Antibody substitutions against a DUF59 domain-containing protein

The target is a DUF59 domain-containing protein from a Candidatus Bathyarchaeota archaeon: MFLQTRWFEAYRQEYMRPEKNMRGGEESMSMEYDVLSKAREAASGVVDPEIGLTLGELNLIKDVRREDDSIVVEFIATTPFCPLGEVLALMVRDAVKEAVKGEKVLVYIRKHLNEEGINERVNRDQ

The starting design is an antibody Fv, with heavy (HC) and light (LC) chains each numbered sequentially: VH: QVQLQQSGAELVKPGASVKISCKASGYTAELIIFNWVKQRPGKGLEWIGQIVPNLGKTNYNGKFKGKATLTADKSSSTAYMQFSSLTSEDSAVYFCARLEIGESYRIYYWGQGTTLTVSS VL: DIQMTQTTSSLSASLGDRVSISCRASQDTYGFLNWYQQKPDGTVKLLIHYAILLASGVPSRFSGSGFGTDYSLTITNLEQEDIATYFCQQHFGITRTFGAGTKLEIK

In silico complex, binder last:
Amino acid sequence: MFLQTRWFEAYRQEYMRPEKNMRGGEESMSMEYDVLSKAREAASGVVDPEIGLTLGELNLIKDVRREDDSIVVEFIATTPFCPLGEVLALMVRDAVKEAVKGEKVLVYIRKHLNEEGINERVNRDQ
Amino acid sequence: QVQLQQSGAELVKPGASVKISCKASGYTAELIIFNWVKQRPGKGLEWIGQIVPNLGKTNYNGKFKGKATLTADKSSSTAYMQFSSLTSEDSAVYFCARLEIGESYRIYYWGQGTTLTVSS
Amino acid sequence: DIQMTQTTSSLSASLGDRVSISCRASQDTYGFLNWYQQKPDGTVKLLIHYAILLASGVPSRFSGSGFGTDYSLTITNLEQEDIATYFCQQHFGITRTFGAGTKLEIK
Repeated sequence: MFLQTRWFEAYRQEYMRPEKNMRGGEESMSMEYDVLSKAREAASGVVDPEIGLTLGELNLIKDVRREDDSIVVEFIATTPFCPLGEVLALMVRDAVKEAVKGEKVLVYIRKHLNEEGINERVNRDQ
Repeated sequence: QVQLQQSGAELVKPGASVKISCKASGYTAELIIFNWVKQRPGKGLEWIGQIVPNLGKTNYNGKFKGKATLTADKSSSTAYMQFSSLTSEDSAVYFCARLEIGESYRIYYWGQGTTLTVSS
Repeated sequence: DIQMTQTTSSLSASLGDRVSISCRASQDTYGFLNWYQQKPDGTVKLLIHYAILLASGVPSRFSGSGFGTDYSLTITNLEQEDIATYFCQQHFGITRTFGAGTKLEIK
């Protein structure tokens, strides 16, 4: 569907602005806690464009953790049949990957009717 | 299905304040978002803002910041919009519209509208 | 804010006709566009969301199309009940904005 591809690119430009950083000091303080904190902040900042609120404001980010060599993010779908569920999962994955460059990122949508298919596709080719 | 019941028409003088309500009846979803829209004759529709009662979050159209105040009572599923310092340009029909998000559905409803007349 | 333009303020058509109502955005809205129907008695309902998705309970003779800045609502097999004013509304920007509306009359 043309809408999903172009929507994702537009979403990146409008809502996923890079943090401007004078973060030299933060990099010197980077630790595993800081990596997971950055991942959670990135995932929580993803905006649902229909609702106009972030996933953090909606309290939909359920877990951010390290498993082996991967950072794992779990979030709850806004509705079980959300037509943008896969797009939201891709947005979360890409936001987290940008925030924690060099890390393998796995994203799982929960409470979605197609969660198994979405999760397989979103995490494929990592 | 959820129905939206707005408060009745208001006739007020310039400079007054007014508070209009929008109550959802029937059944309540997990996430509810109330939007407010102004319709003046011949001027079309203007979005005023939204409120998410469960989260206490509001977003305003910048044109209406300081003019309209959105509040809600989540226990009664009622949203409120208060205007202050009314002028004749505030005469309009005001709609509430509700986005309701549940585990298996997404529903949009509009209230019947509330007519506000500001007349000297 | 994103301005929405419906250049046709009113149009007249016959029962059974096919009509299209245009809506243009001042900048890309990427398909985040709703269509609403307002009946003569003032009641409003959602017809289309995400530019192309038919809302629940809306007859299949309504359809939406477009992406970017140019969007259309199409009604086929016009019926008497389709007498209404039709508004587009973008929901990509933080401030939601509406078109001025297109009034449809049936001859």

Every structure and binding outcome described here is a computational prediction rather than a measurement.

In step 1, introduce HC K57Q, HC L99I and LC R96F, and what you get is a predicted decline in binding. In the starting design, HC K57 rests against target L53, HC L99 grazes target E50, and LC R96 hydrogen-bonds to the E50 backbone. Phenylalanine cannot donate that bond, a plausible cost, but the variant has no reliable pose to inspect. The start remains the working design.

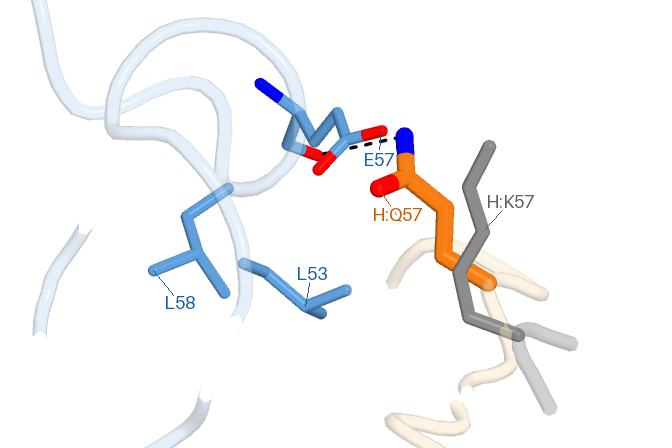
HC K57Q near target L53, E57 and L58, with the old side chain gray, the new one orange and target residues blue. Each close-up shows one of several predicted models, with close polar atoms joined by dashes; the text counts only contacts that most of the models share.

For step 2, HC L55N with LC F32R, Y50K and L53H, the model expects binding to fall. LC F32 lies against target P49 and L84, LC Y50 hydrogen-bonds to target E50 and touches L84, and HC L55 meets target L58. Trading aromatic rings for flexible, charged chains probably suits this largely nonpolar patch poorly, though no dependable pose emerges. The set is dropped.

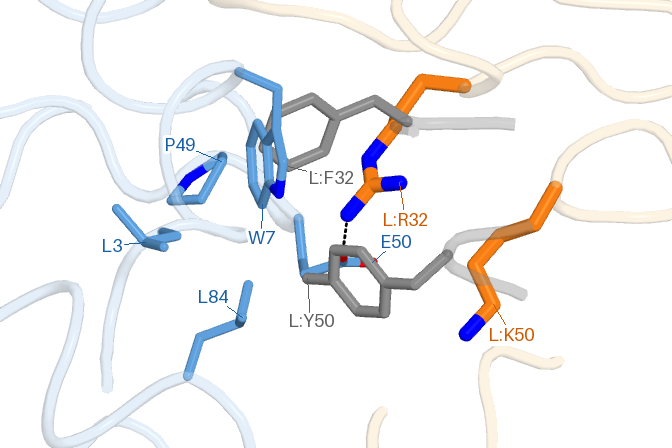
LC F32R and Y50K with target L3, W7, P49, E50 and L84.

In step 3, the modelled grip of the LC G31V and F32Y variant neither tightens nor loosens. The valine brushes target P83, and the tyrosine keeps target L84 but gives up P49. The pose shifts, and LC Y30 loses its packing on target W7 and A10. Neither substitution is kept.

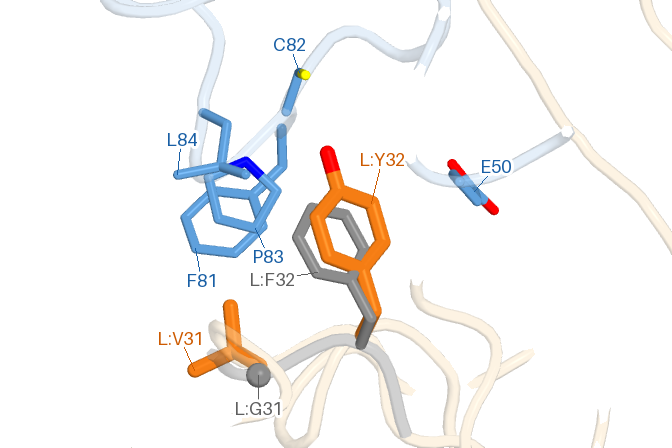
LC F32Y and G31V near target E50, P83 and L84, with the old binder laid onto the new pose.

Checked in silico, step 4, HC S104H with LC R96L, looks like a downgrade. HC S104 only skims target F81, whereas LC R96 supplies the bond to the target E50 backbone. The variant cannot be placed confidently, but a second setback with a nonpolar residue at LC 96 suggests that a donor matters there. The working design stands.

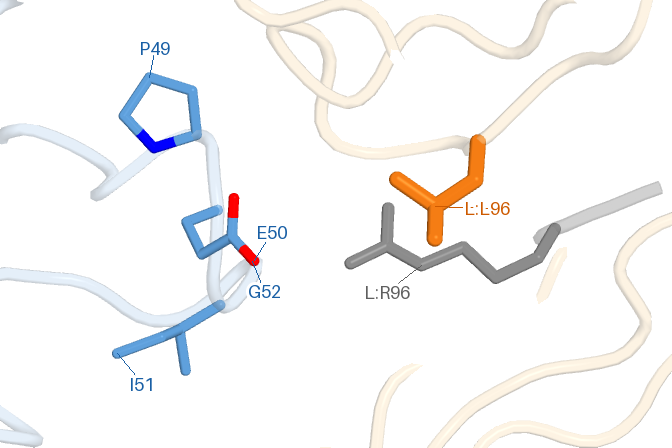
LC R96L beside target P49, E50, I51 and G52.

The predicted effect of step 5, HC K57H with LC G31V, is null. HC K57 had leaned on target L53, and LC G31 had no steady partner. The variant's pose is too uncertain to read new contacts from, so the tie is weak evidence of tolerance. Both are set aside.

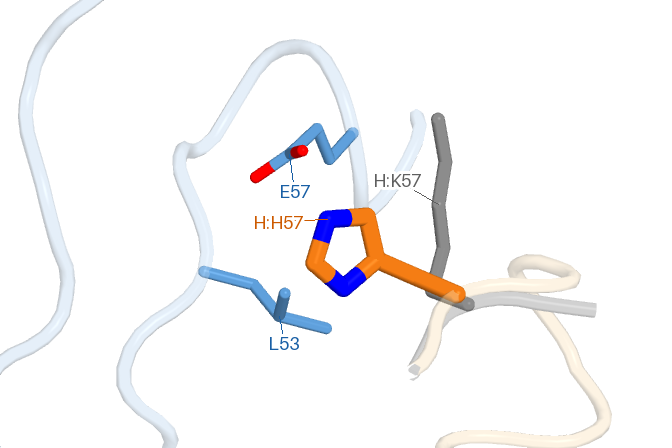
HC K57H near target L53 and E57, with the variant laid onto the earlier design's pose.

Introduce HC I33L, HC R106F and LC R96H in step 6, and the prediction shows no real change in binding. The pose moves, but HC L33 still meets target I51. HC 106 exchanges a salt bridge with target E50 for packing against target F81. LC H96 preserves the bond to the E50 backbone, which fits the idea that this position needs a donor more than arginine itself. Nothing is carried forward.

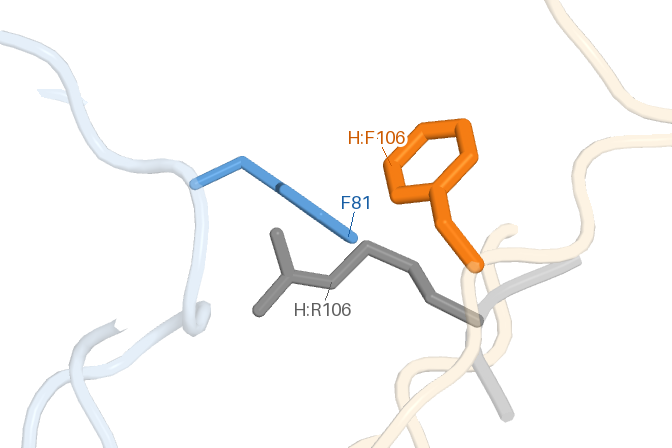
HC R106F and target F81, with the old binder laid onto the new pose.

For step 7, HC G102S with LC H91I, the model expects binding to rise. LC H91 only grazed target P49 and E50, while isoleucine settles against E50. Glutamate has a nonpolar stem below its charged tip, which can suit such a neighbor. HC 102 loses a faint touch on target T79, so the isoleucine is the likelier contributor, although it is not tested alone. Both enter the working design.

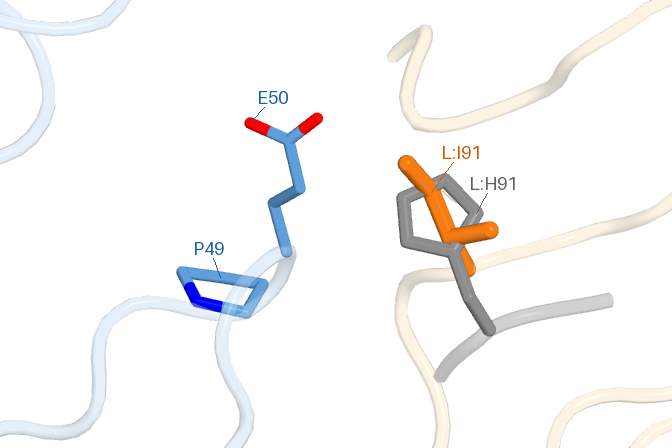
LC H91I with target P49 and E50.

In step 8, the computed grip of the HC L31Y, HC E103L and LC Y30F variant stays about the same. HC Y31 gains packing and a backbone hydrogen bond at target L58, and HC Y108 picks up a bond to target E50. HC L103 remains peripheral. LC F30 still lies against target R6, W7 and A10 but, lacking the hydroxyl, loses the bonds to the R6 and W7 backbone. Gains and losses may cancel, and none of the substitutions is kept.

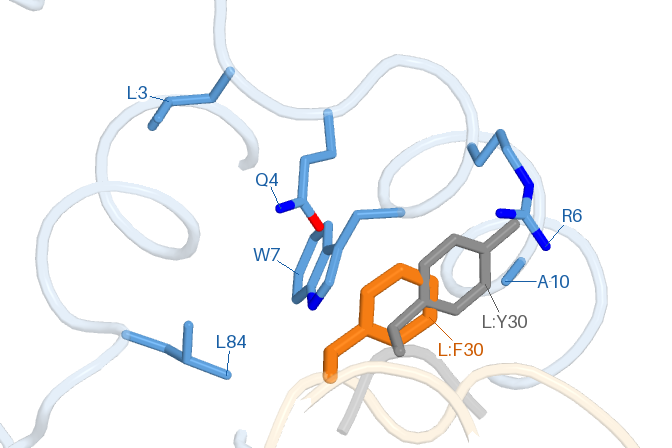
LC Y30F among target residues including R6, W7 and A10.

Step 9, HC L31G, HC Y105F and LC F92M, looks in silico like a large downgrade. HC L31 has no steady contact in the working design, and HC Y105 merely brushes target F81. LC F92, however, covers target A10, Y11 and E14 and makes a backbone bond to Y15. Losing its broad ring is the leading suspect, with no trustworthy pose to confirm it. The set is rejected.

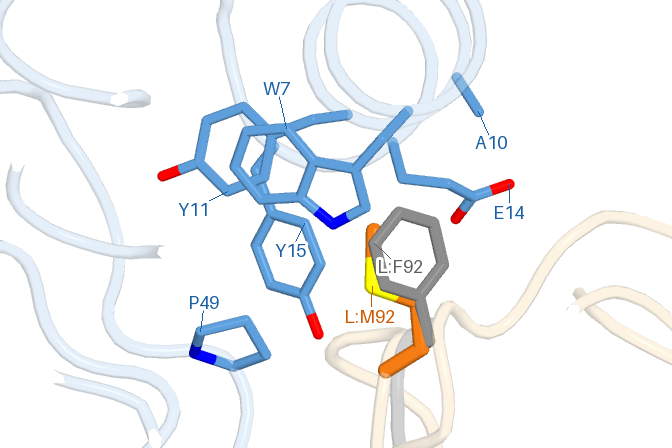
LC F92M near target A10, Y11, E14 and Y15, with the variant laid onto the earlier design's pose.

Step 10, HC L31F with LC F92L and G93P, has an unfavorable predicted effect. HC F31 reaches target L58, but LC L92 leaves the target helix and only grazes P49. LC P93 nestles against target Y15, P49 and G52, yet loses glycine's backbone bond to Y15; proline has no amide hydrogen to donate. LC Y30, L53 and I94 also lose contacts. This again points to the ring at LC 92, without isolating it. The working design is unchanged.

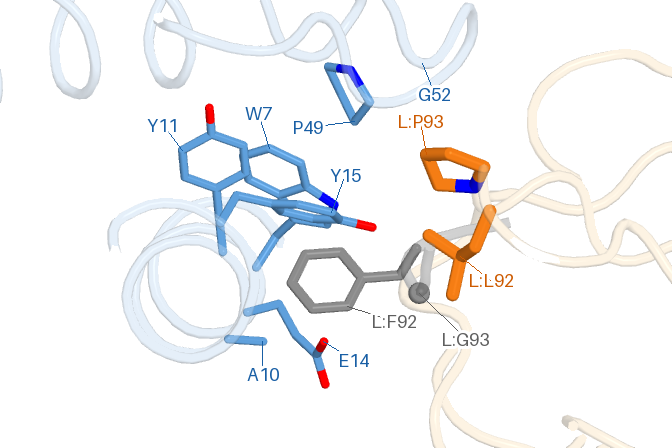
LC F92L and G93P with target residues including A10, Y11, Y15, P49 and G52.

In step 11, introduce HC R106I and Y108I with LC L53M and I94F, and you get a predicted improvement. HC 106 gives up its salt bridge to target E50 and fits against target T79 and F81. LC M53 adds F81 to its contact with target P83. LC F94 trades packing on target E14 and Y15 for a backbone bond to E14, while HC 108 has no steady contact either way. Better nonpolar coverage of F81 may help, though reaching it in step 6 brought no net gain. All four are adopted.

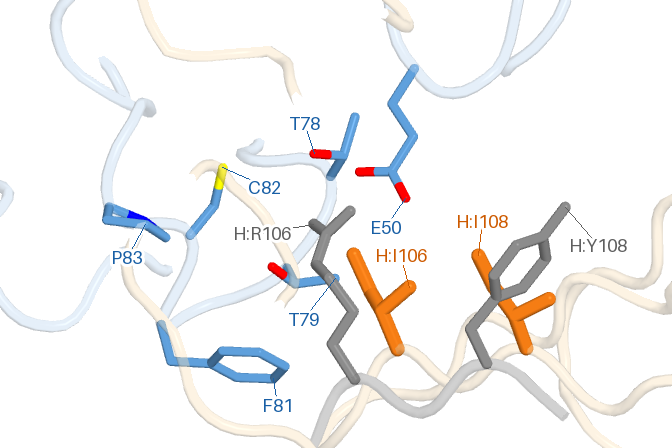
HC R106I and Y108I near target E50, T79, F81 and P83.

For step 12, HC S104D with LC A55S, the model expects binding to hold. Aspartate skims target F81 just as serine did, and LC 55 has no steady target contact in either form. These positions appear marginal, and the pair is left out.

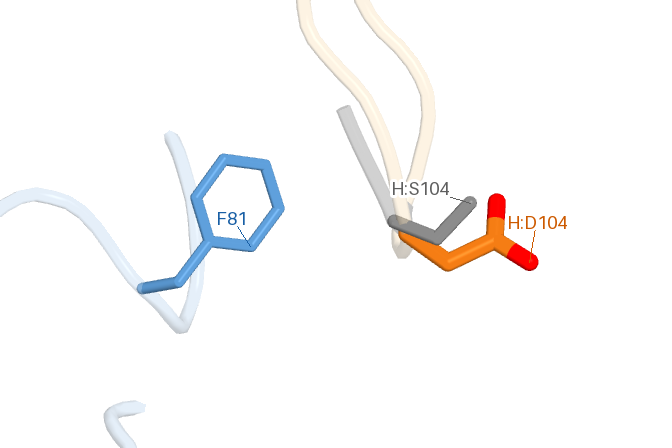
HC S104D beside target F81.

In step 13, the modelled grip of the HC A29G, L55N and I108F variant loosens sharply. HC L55 only brushed target L53 and E57, and the other two had no steady partner. No reliable pose results, and the old contacts do not explain so large a loss. The set is discarded.

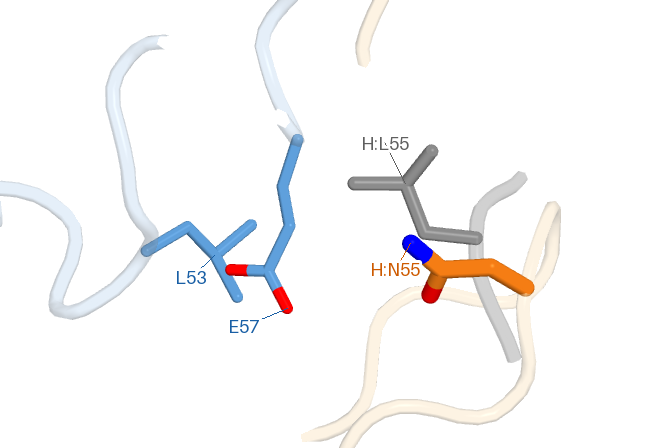
HC L55N near target L53 and E57.

Checked in silico, step 14, HC S104D with LC F32Y and T95P, looks like an upgrade. LC Y32 retains the ring's contacts with target P49, L84 and V87, HC D104 still skims target F81, and LC P95 makes no steady contact. Elsewhere, LC I52, F67 and F94 gain packing on target P83, V87 and G52 respectively. HC N59 loses its bond to the G52 backbone, and LC M53 slips off P83. S104D and F32Y each appeared in earlier ties, so proline may help by stiffening its loop, but that is an inference. All three are carried forward.

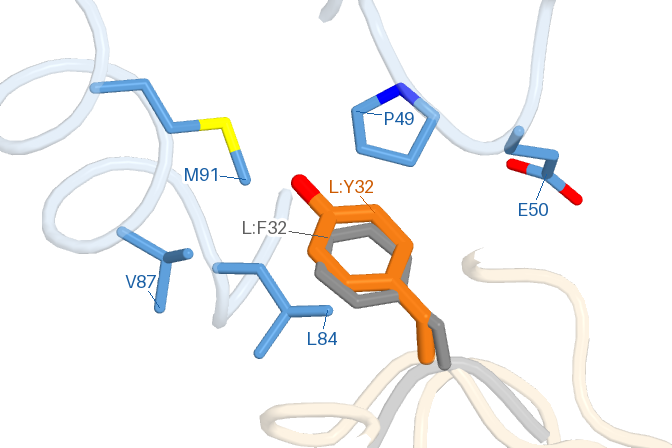
LC F32Y with target P49, E50, L84, V87 and M91.

The predicted effect of step 15, HC A29G with I33V, is favorable. HC 29 has no steady contact before or after, and the smaller valine touches target I51 more lightly than isoleucine did. The contacts do not account for the gain, but the result shows that A29G can be tolerated despite step 13. Both join the working design.

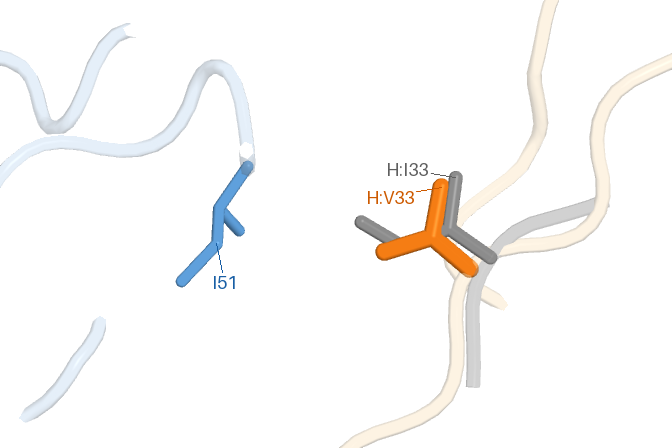
HC I33V beside target I51.

Introduce HC L31I, HC L55N and LC A55S in step 16, and predicted binding barely moves. HC I31 meets target I51 and L58 as leucine did, and LC S55 has no steady partner. HC N55 eases off target L53, while HC K57 gains a bond to the target G52 backbone. L55N is tolerated here, which casts suspicion on HC I108F for step 13. None of these is kept.

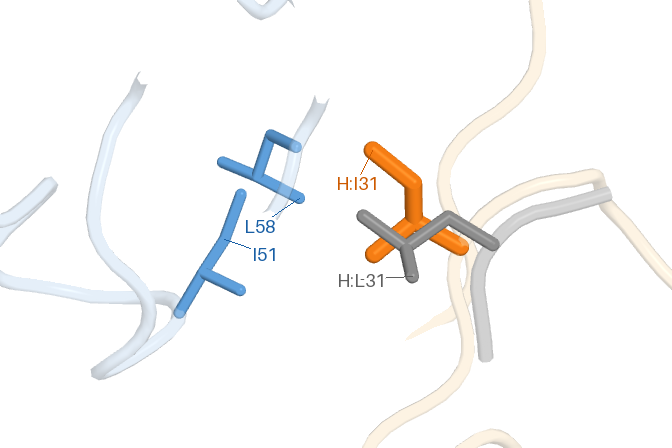
HC L31I with target I51 and L58.

The best design combines steps 7, 11, 14 and 15, and is predicted to bind far better than the start, with a confidently modelled interface: VH: QVQLQQSGAELVKPGASVKISCKASGYTGELIVFNWVKQRPGKGLEWIGQIVPNLGKTNYNGKFKGKATLTADKSSSTAYMQFSSLTSEDSAVYFCARLEISEDYIIIYWGQGTTLTVSS VL: DIQMTQTTSSLSASLGDRVSISCRASQDTYGYLNWYQQKPDGTVKLLIHYAIMLASGVPSRFSGSGFGTDYSLTITNLEQEDIATYFCQQIFGFPRTFGAGTKLEIK

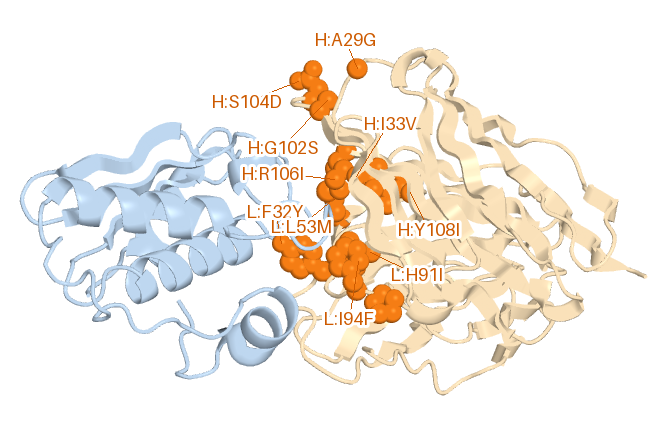
The final complex, with the target pale blue, the binder pale orange and side chains that differ from the start as orange spheres.

The predictions favor a binder that surrounds target E50, with hydrogen bonds from LC H49 and Y50, a donor to its backbone at LC 96, and nonpolar packing from LC I91 and HC L99. A salt bridge from HC 106 appears dispensable. They favor aromatic rings at LC 30 and 92 against the target helix bearing W7, A10 and Y11, and at LC 32 and 50 around target L84. Nonpolar side chains at HC 106 and LC 53 suit the target's T79, F81 and P83 patch, while HC L31, V52 and I101 cover target I51, L53 and L58.

The changes to avoid, judging from combined substitutions, are a nonpolar residue at LC 96, loss of the ring at LC 92, positive charges at LC 32 and 50, and possibly phenylalanine at HC 108.